Binder design against a CysS/YqeB C-terminal domain

A proline set within a helix is the most distinctive residue of this site, where it lies among leucines with arginines at either end. The target is a CysS/YqeB C-terminal domain-containing protein from Streptosporangiaceae, possibly one domain of it, and the binder is an 87-residue helical minibinder. All structures and outcomes here were computed, and none was measured.

Target sequence: MPVTPPAAGHVTLGELTRACEQRFGAALGAHNTAEATQAVLDLEAEITKWAADTEEDEGGVDEAREVLRHLVAGLGRLADTSEPRDRLAPLVEPLLGLRERLRERGAYDSADELREALAAGGVSIEDGPDGPRWTVRG

Starting binder: SRREEEEREREEREEEFEEEVEELLEELEEMLERLERREGDEDEDEEKKLFLEALSEVIDYLKQFPDSDDAVMLLKIILPMLKKMAD

Predicted starting complex, target first:
């Protein structure tokens, strides 16, 4: 099928790239791995079509490929932190350590404030004989 | 035009989120610098070390995963308490 150059006001590769990037960002925020993956696949398909249909390197193919590489790296990060607890552990564990130290020194008001702030953020702490446990709501 | 409107709203939300992350990092880094400059007695030095370690790990995490809505929301909710502990 012959490829016509984009007419004025029609979608360019740059606009398609930004749209896929926006879809990917929304999918990351929603932790929707299927949609994040689809956005990456859609961008690859568009790059392939544009690269095949033009002999000039203009039109943003190189830039689109750089965006594609960034999105693939983002899929890797998403895979590493797909569970809410795993995503928050590097944040919550240092704060729990601080809370436990405060309790050891008798600073119970500060430790309670930290616990309440974490609970407001969706992190519930349960103290037990083996130390604190924590869970993420939802 | 509905697609264009939705895309514009998404771009605006992403810029706002990025600005929120930058502001949060600035506040956390300021807090870290204040704590590092502050001199205290030996008991306060131990609590200060624990707070510095926790804060540094929090800052490193946010820099590594600045697009985590859950982490940013949690940090914004606990930020007032962290500021009180840094004073």

Mutated residues belong to the binder, and the partners they touch belong to the target. The starting design, which could not be placed on the target with confidence, was the first running best.

Trial 1. Leu75→Val shortened a side chain in helix 3 that had no assignable contacts. Predicted affinity was about the same, and the starting design was kept. The binder's position remained uncertain, so little could be learned about this residue.

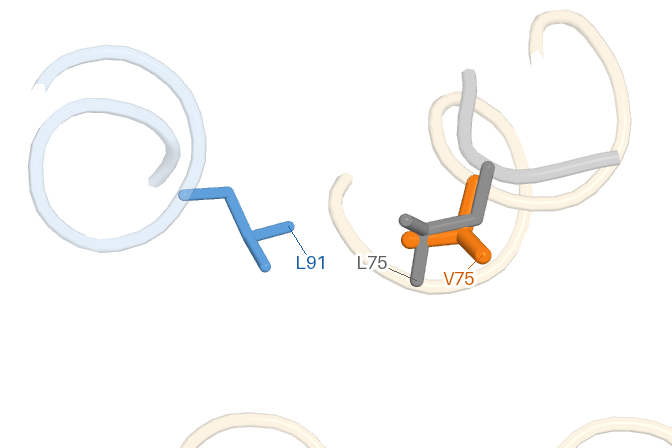
Leu75→Val near target Leu91, with the old side chain gray, the new one orange and target residues blue. The close-ups each come from a single predicted structure, whose polar contacts are dashed; the text counts only contacts that most of the models share.

Trial 2. Glu36→Gln in helix 1, Asp67→Glu in the loop before helix 3 and Met73→Arg in helix 3 were made together on the still unplaced binder. The variant scored far above the start and became the running best. It now had a defined pose, yet none of the new residues held a steady contact with the target, so the contacts did not explain the gain.

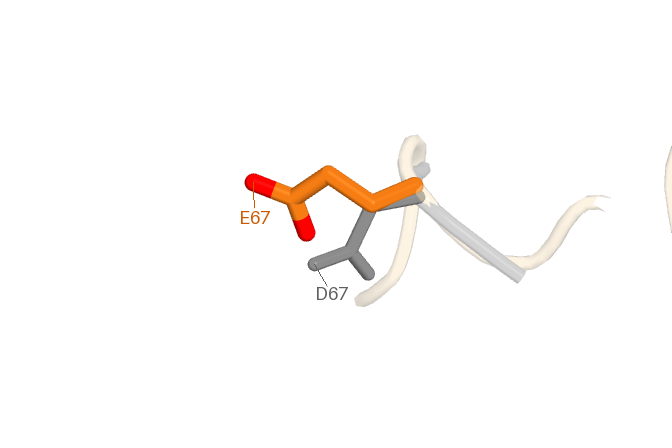
Asp67→Glu, with the old binder laid onto the new pose and no target residue close enough to draw.

Trial 3. Glu7→Arg and Arg10→Ile changed helix 1 residues with no steady partner. They came with Glu57→Gln in helix 2, where the glutamate rested on target Pro94, and Leu82→Ile in helix 3, where the leucine grazed Leu95. The set was predicted to impair binding severely and was dropped. The binder no longer had a reliable pose, and any of the mutations could have been responsible.

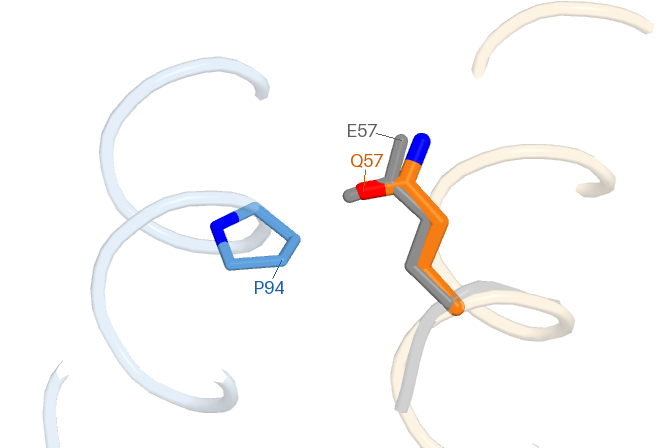
Glu57→Gln beside target Pro94, with the variant laid onto the earlier pose.

Trial 4. Leu82→Ile was made alone, at the same light contact with target Leu95. Predicted affinity was far lower, and the mutation was rejected. The pose again became uncertain, so this change was enough to account for the previous result. Isoleucine branches close to the backbone and may have disturbed the packing of helix 3.

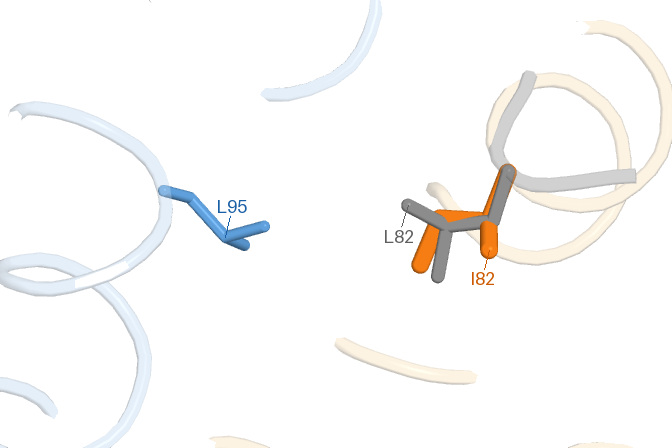
Leu82→Ile near target Leu95, with the variant laid onto the earlier pose.

Trial 5. Tyr61→Arg replaced a helix 2 ring that lay against target Pro90 and Leu91 and hydrogen-bonded to the backbone of Arg87. It was predicted to improve binding and was carried forward. The arginine lay across Pro90 and Pro94 and formed a salt bridge with Glu93. Binder Glu46 also gained a salt bridge with target Arg105, although binder Lys84 lost contact with Glu113. Arginine probably suited this spot because its long stem could cover the prolines while its charged tip reached polar groups.

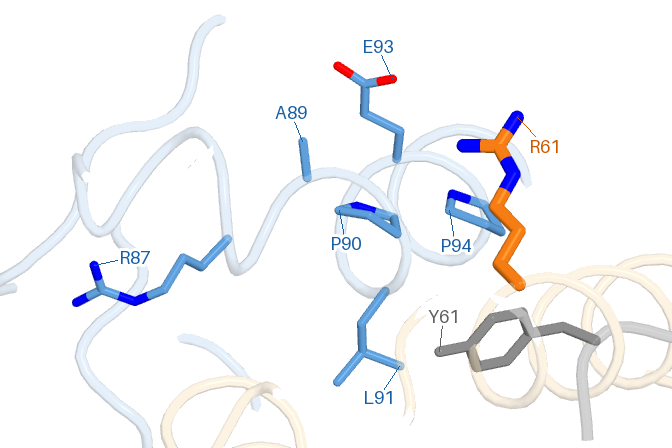
Tyr61→Arg with target Arg87, Pro90, Leu91, Glu93 and Pro94.

Trial 6. Phe51→His altered a helix 2 residue that brushed target Leu98, and Phe65→Met altered a loop residue resting on Pro90. The pair scored far below the running best and was discarded. His51 pressed against Leu98, while Met65 only skimmed Arg87, and binder Val58 lost Pro94. A polar ring against leucine or the loss of cover on Pro90 could each have been costly.

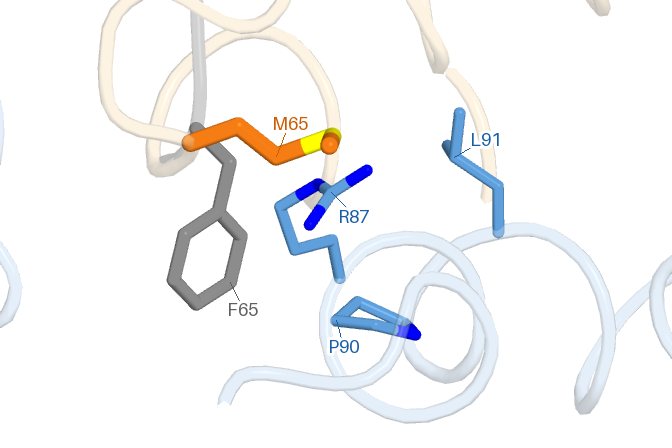
Phe65→Met with target Arg87, Pro90 and Leu91.

Trial 7. Leu35→Phe changed a helix 1 residue with no steady target contact, and Ser68→Asp changed a loop residue just within reach of Arg87. The variant was expected to be a much weaker binder and was not kept. Asp68 formed a salt bridge with Arg87, but the pose shifted. Binder Glu46 traded target Arg105 for Arg101, and binder Glu47 left Leu102 and Ala107. The new charge pair may have pulled the binder out of register, or the bulkier Phe35 may have distorted it.

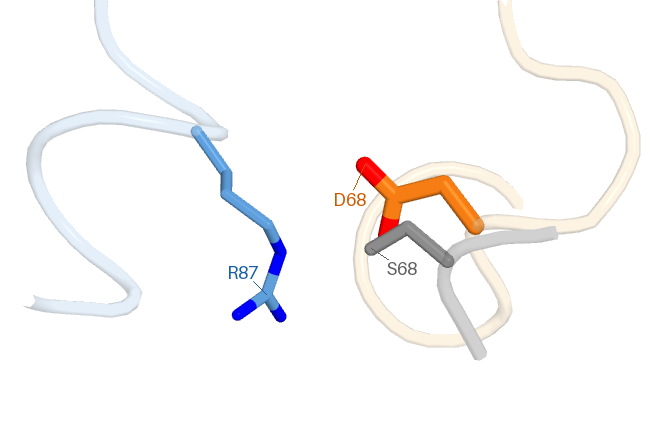
Ser68→Asp beside target Arg87, with the old binder laid onto the new pose.

Trial 8. Arg10→Lys and Glu44→Ile, both without steady partners, accompanied Phe65→Met at target Pro90 and Met81→Leu in helix 3, where the methionine touched Leu114 and Ala117. Predicted affinity was higher, and all four entered the running best. Leu81 kept both contacts and added Glu113, and binder Met85 reached Leu114. A better fit along that target helix was a plausible cause, though it was not isolated. Met65 stayed on Pro90 this time, which shifted suspicion for trial 6 toward His51.

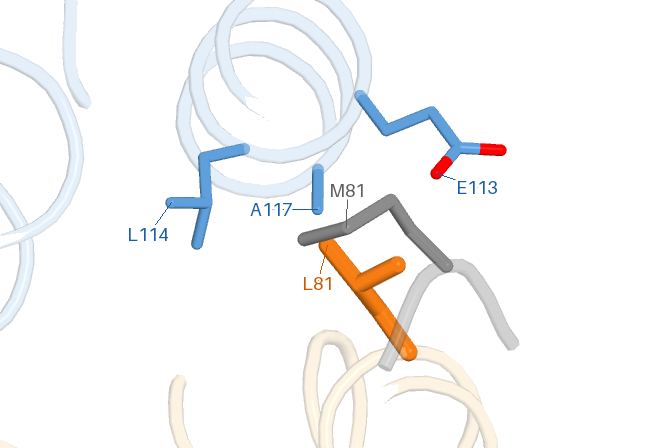
Met81→Leu with target Glu113, Leu114 and Ala117.

Trial 9. Pro66→Met changed a loop residue touching target Leu28. At the start of helix 3, Asp69→His changed a residue with no steady partner, and Asp70→Thr replaced one that paired with Arg87 and touched Leu88. The variant scored level with the running best and was set aside. Thr70 kept Leu88 without the salt bridge, and neither Met66 nor His69 held a contact. The lost interactions appeared dispensable, or were offset by small gains such as binder Met65 reaching Leu91.

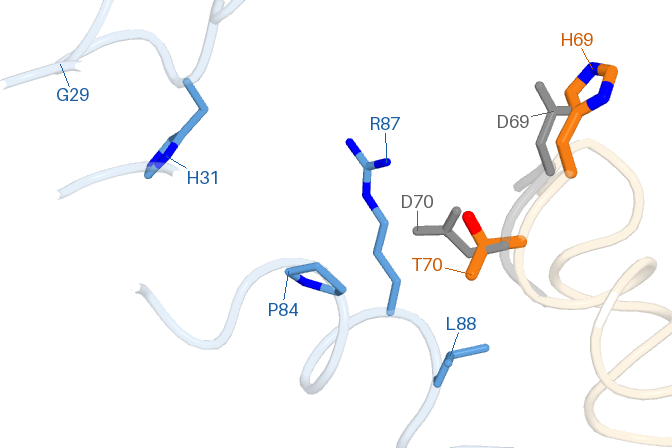
Asp70→Thr and Asp69→His near target His31, Pro84, Arg87 and Leu88.

Trial 10. Asp70→Leu was made alone, replacing the partner of target Arg87 and Leu88. Predicted affinity hardly moved, and Asp70 stayed. The leucine lay against Pro84, Arg87 and Leu88, so nonpolar contact seemed able to stand in for the salt bridge at this edge.

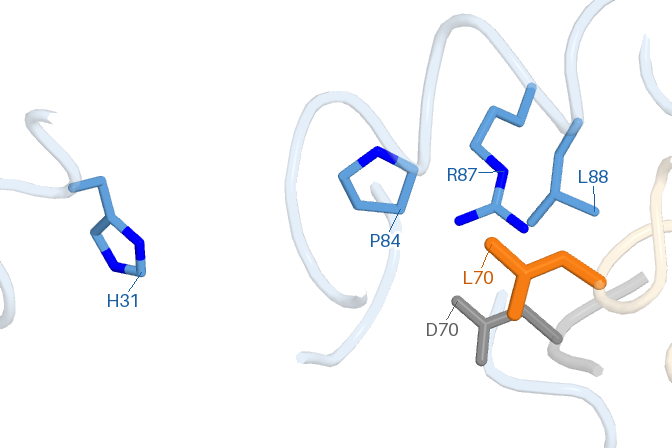
Asp70→Leu with target His31, Pro84, Arg87 and Leu88.

Trial 11. Glu14→Ala changed a helix 1 residue with no steady contact, and Val58→His changed a helix 2 residue seated against target Leu91 and Pro94. The pair was expected to hurt binding greatly and was rejected. His58 kept only Pro94, while binder Glu57 lost Pro94 and binder Arg61 lost Pro90. The larger, polar ring was the likelier cause, since it could have pried helix 2 from a close nonpolar fit.

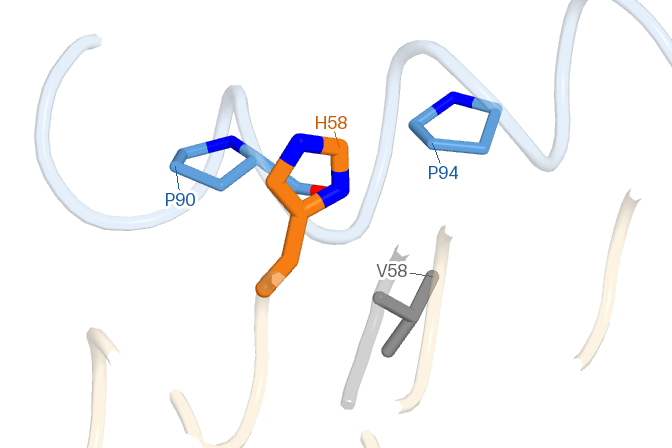
Val58→His with target Pro90 and Pro94, the old binder laid onto the new pose.

Trial 12. Ala71→Met and Ile77→Gly both fell in helix 3, where the alanine grazed target Arg87, Leu88 and Leu91 and the isoleucine rested on Ala120 and Gly121. The variant was expected to be a stronger binder and became the running best. Both new residues touched the target only lightly. Elsewhere, binder Phe51 gained Leu102, binder Val58 moved from Leu91 to Leu95, and binder Arg61 exchanged its salt bridge for a hydrogen bond to the Pro90 backbone. Removing bulk opposite Ala120 and Gly121 may have let the helices settle, but Met71 could also have contributed.

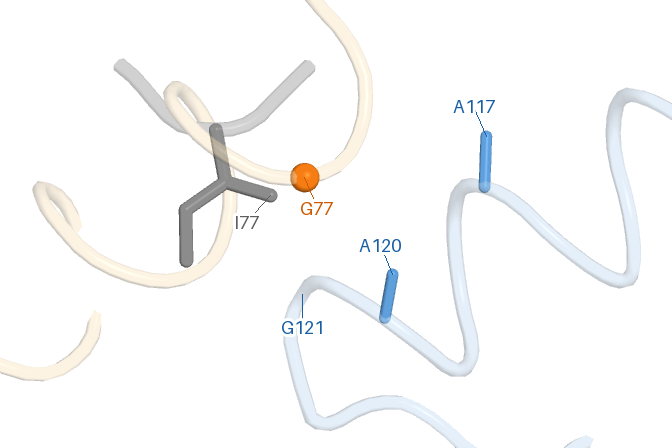
Ile77→Gly with target Ala117, Ala120 and Gly121.

Trial 13. Ser68→Trp and Met71→Val changed residues that skimmed target Arg87 and the Leu88 and Leu91 pair, respectively. Ile78→Met changed a helix 3 residue lying against Leu95 and Ala117. The set scored below the running best and was dropped. Trp68 lay against Thr81 and Arg87, Val71 met both leucines more firmly, and Met78 added Leu114 and Leu118, though binder Met65 lost Pro90. The broader contact did not explain the decline and may have come with strain.

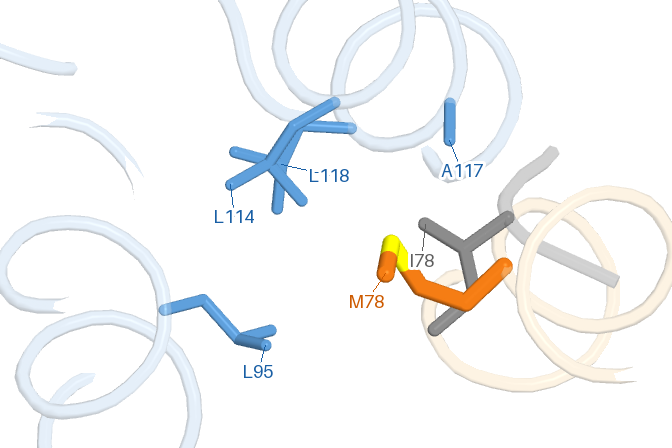
Ile78→Met with target Leu95, Leu114, Ala117 and Leu118.

Trial 14. Phe51→Ser replaced the ring on target Leu98 and Leu102. It came with Ser68→Thr near Arg87, Asp70→Ser at Arg87 and Leu88, and Ile78→Leu at Leu95 and Ala117. Predicted affinity was much lower, and none was kept. Ser51 lost Leu102, Ser70 lost the salt bridge, and Leu78 lost Ala117. Since position 70 had tolerated losing its charge, reduced nonpolar cover at 51 and 78 was the more likely reason.

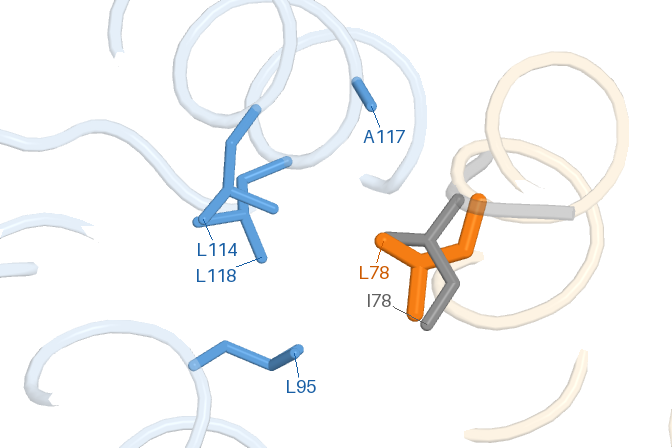
Ile78→Leu with target Leu95, Leu114, Ala117 and Leu118.

Trial 15. Glu57→Met and Leu62→His changed helix 2 residues touching target Pro94 and Leu91, respectively. Together they were predicted to impair binding and were discarded. Each kept its partner, but binder Arg61 lost Pro94, and binder Ile78 lost Leu95 and Ala117. A polar histidine against Leu91 may have unsettled the nearby packing, though Met57 was not ruled out.

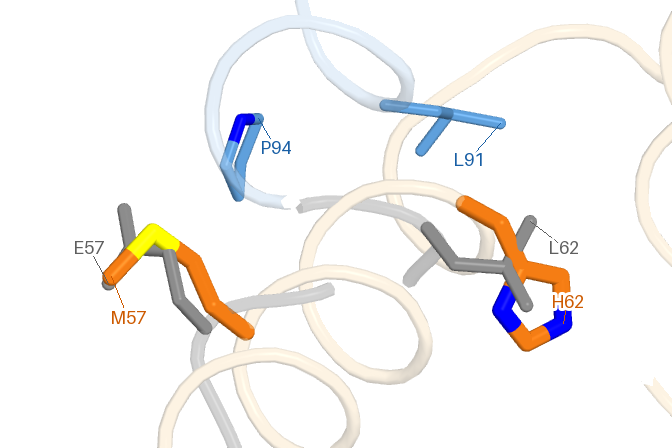
Glu57→Met and Leu62→His with target Leu91 and Pro94.

Trial 16. Arg3→Tyr changed a helix 1 residue without a steady partner, Leu50→Asn a helix 2 residue against target Arg101 and Leu102, and Pro66→Tyr a loop residue brushing His31. The variant scored far below the running best and was rejected. No dependable pose remained. Asn50 was the leading suspect, because asparagine covers nonpolar surface poorly and is less suited to a helix than leucine.

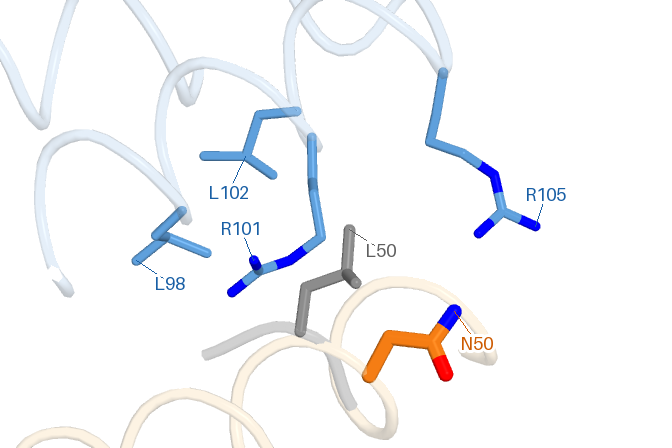
Leu50→Asn near target Leu98, Arg101, Leu102 and Arg105, with the variant laid onto the earlier pose.

Trial 17. Glu47→Ile replaced a helix 2 residue that touched target Leu102 and hydrogen-bonded to Ser110. Asp70→Leu returned at Arg87 and Leu88, and Arg73→Lys replaced a residue that by now lay on Gly121 and hydrogen-bonded to the Arg137 backbone. Predicted affinity was essentially unchanged, so the running best stood. Ile47 touched Leu102 and Ala107, Leu70 touched Pro84 and Leu88, and Lys73 kept Gly121. The polar bonds were gone, suggesting that nonpolar contact could replace them at these edges.

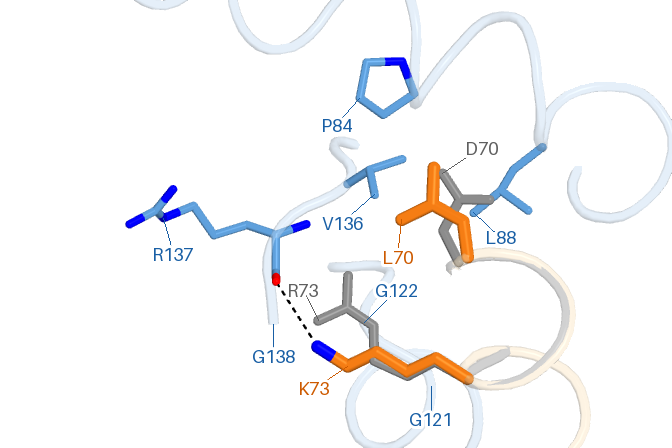
Arg73→Lys and Asp70→Leu with target Pro84, Leu88, Gly121 and Arg137.

Trial 18. Val21→Ala shortened a helix 1 residue with no steady contact, and Pro66→Lys replaced the proline near target His31. The pair was expected neither to help nor to hurt and was not adopted. Neither new residue engaged the target, and binder Met65 lost Pro90. As in trial 9, Pro66 appeared to contribute little.

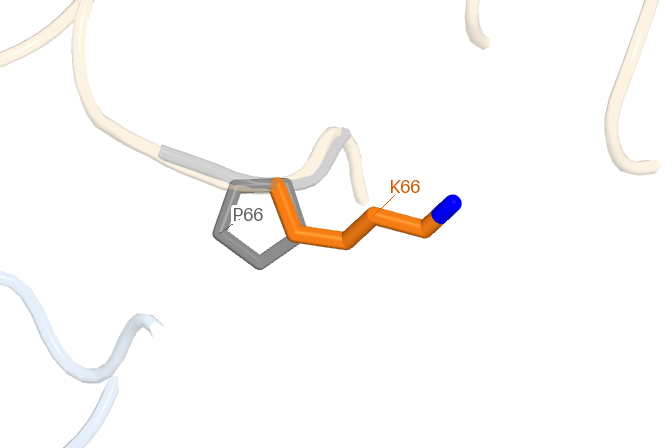
Pro66→Lys, with the old binder laid onto the new pose and no target residue close enough to draw.

Trial 19. Glu46→Trp, Glu47→Ala and Leu62→Gln changed both ends of helix 2, replacing the salt bridge partner of target Arg105, the contact with Leu102 and Ser110, and the contact with Leu91. The variant was expected to be a far weaker binder and was dropped. Trp46 and Gln62 held no steady contacts, and the pose shifted. Ala47 moved to Leu98 and Arg101, while binder Phe51 left Leu102 for Leu91, Pro94 and Leu95. Losing anchors at both ends probably let the helix slide.

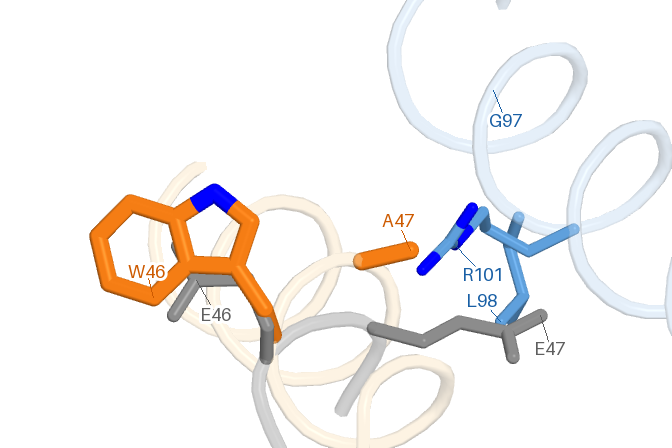
Glu47→Ala and Glu46→Trp near target Gly97, Leu98 and Arg101, with the old binder laid onto the new pose.

The best design overall came from trial 12 and carried the mutations of trials 2, 5, 8 and 12. It scored far above the start, and its interface was predicted with confidence.

Final binder: SRREEEEREKEEREEEFEEEVEELLEELEEMLERLQRREGDEDIDEEKKLFLEALSEVIDRLKQMPESDDMVRLLKGILPLLKKMAD

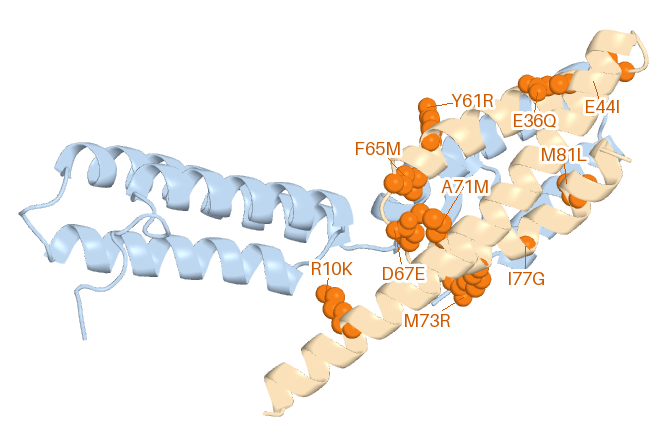
The final complex, with the target pale blue, the binder pale orange and side chains that differ from the start as orange spheres.

The predictions favored two binder helices covering the target's leucines and prolines. On helix 2, that meant nonpolar side chains: Leu50 and Phe51 at target Leu102 and Leu98, Val58 at Pro94 and Leu95, and Leu62 at Leu91. On helix 3, Leu74 covered target Leu91, Ile78 met Leu95 and Ala117, and Leu81 met Leu114 and Ala117. The best design also had glycine at 77, opposite target Ala120 and Gly121, although that mutation was never tested alone.

Around this core, the predictions preferred arginine to tyrosine at binder position 61, over the target's prolines. Binder Glu46 and Lys84 paired with target Arg105 and Glu113, while positions 47, 66, 70 and 73 accepted substitutions with little change. The clearest mutation to avoid was Leu82→Ile. Polar residues at 50, 51, 58 and 62 also appeared only in variants with lower predicted affinity, though always alongside other mutations. Added bulk or a new salt bridge was no guarantee of a predicted gain, and the favored designs kept the nonpolar core in register.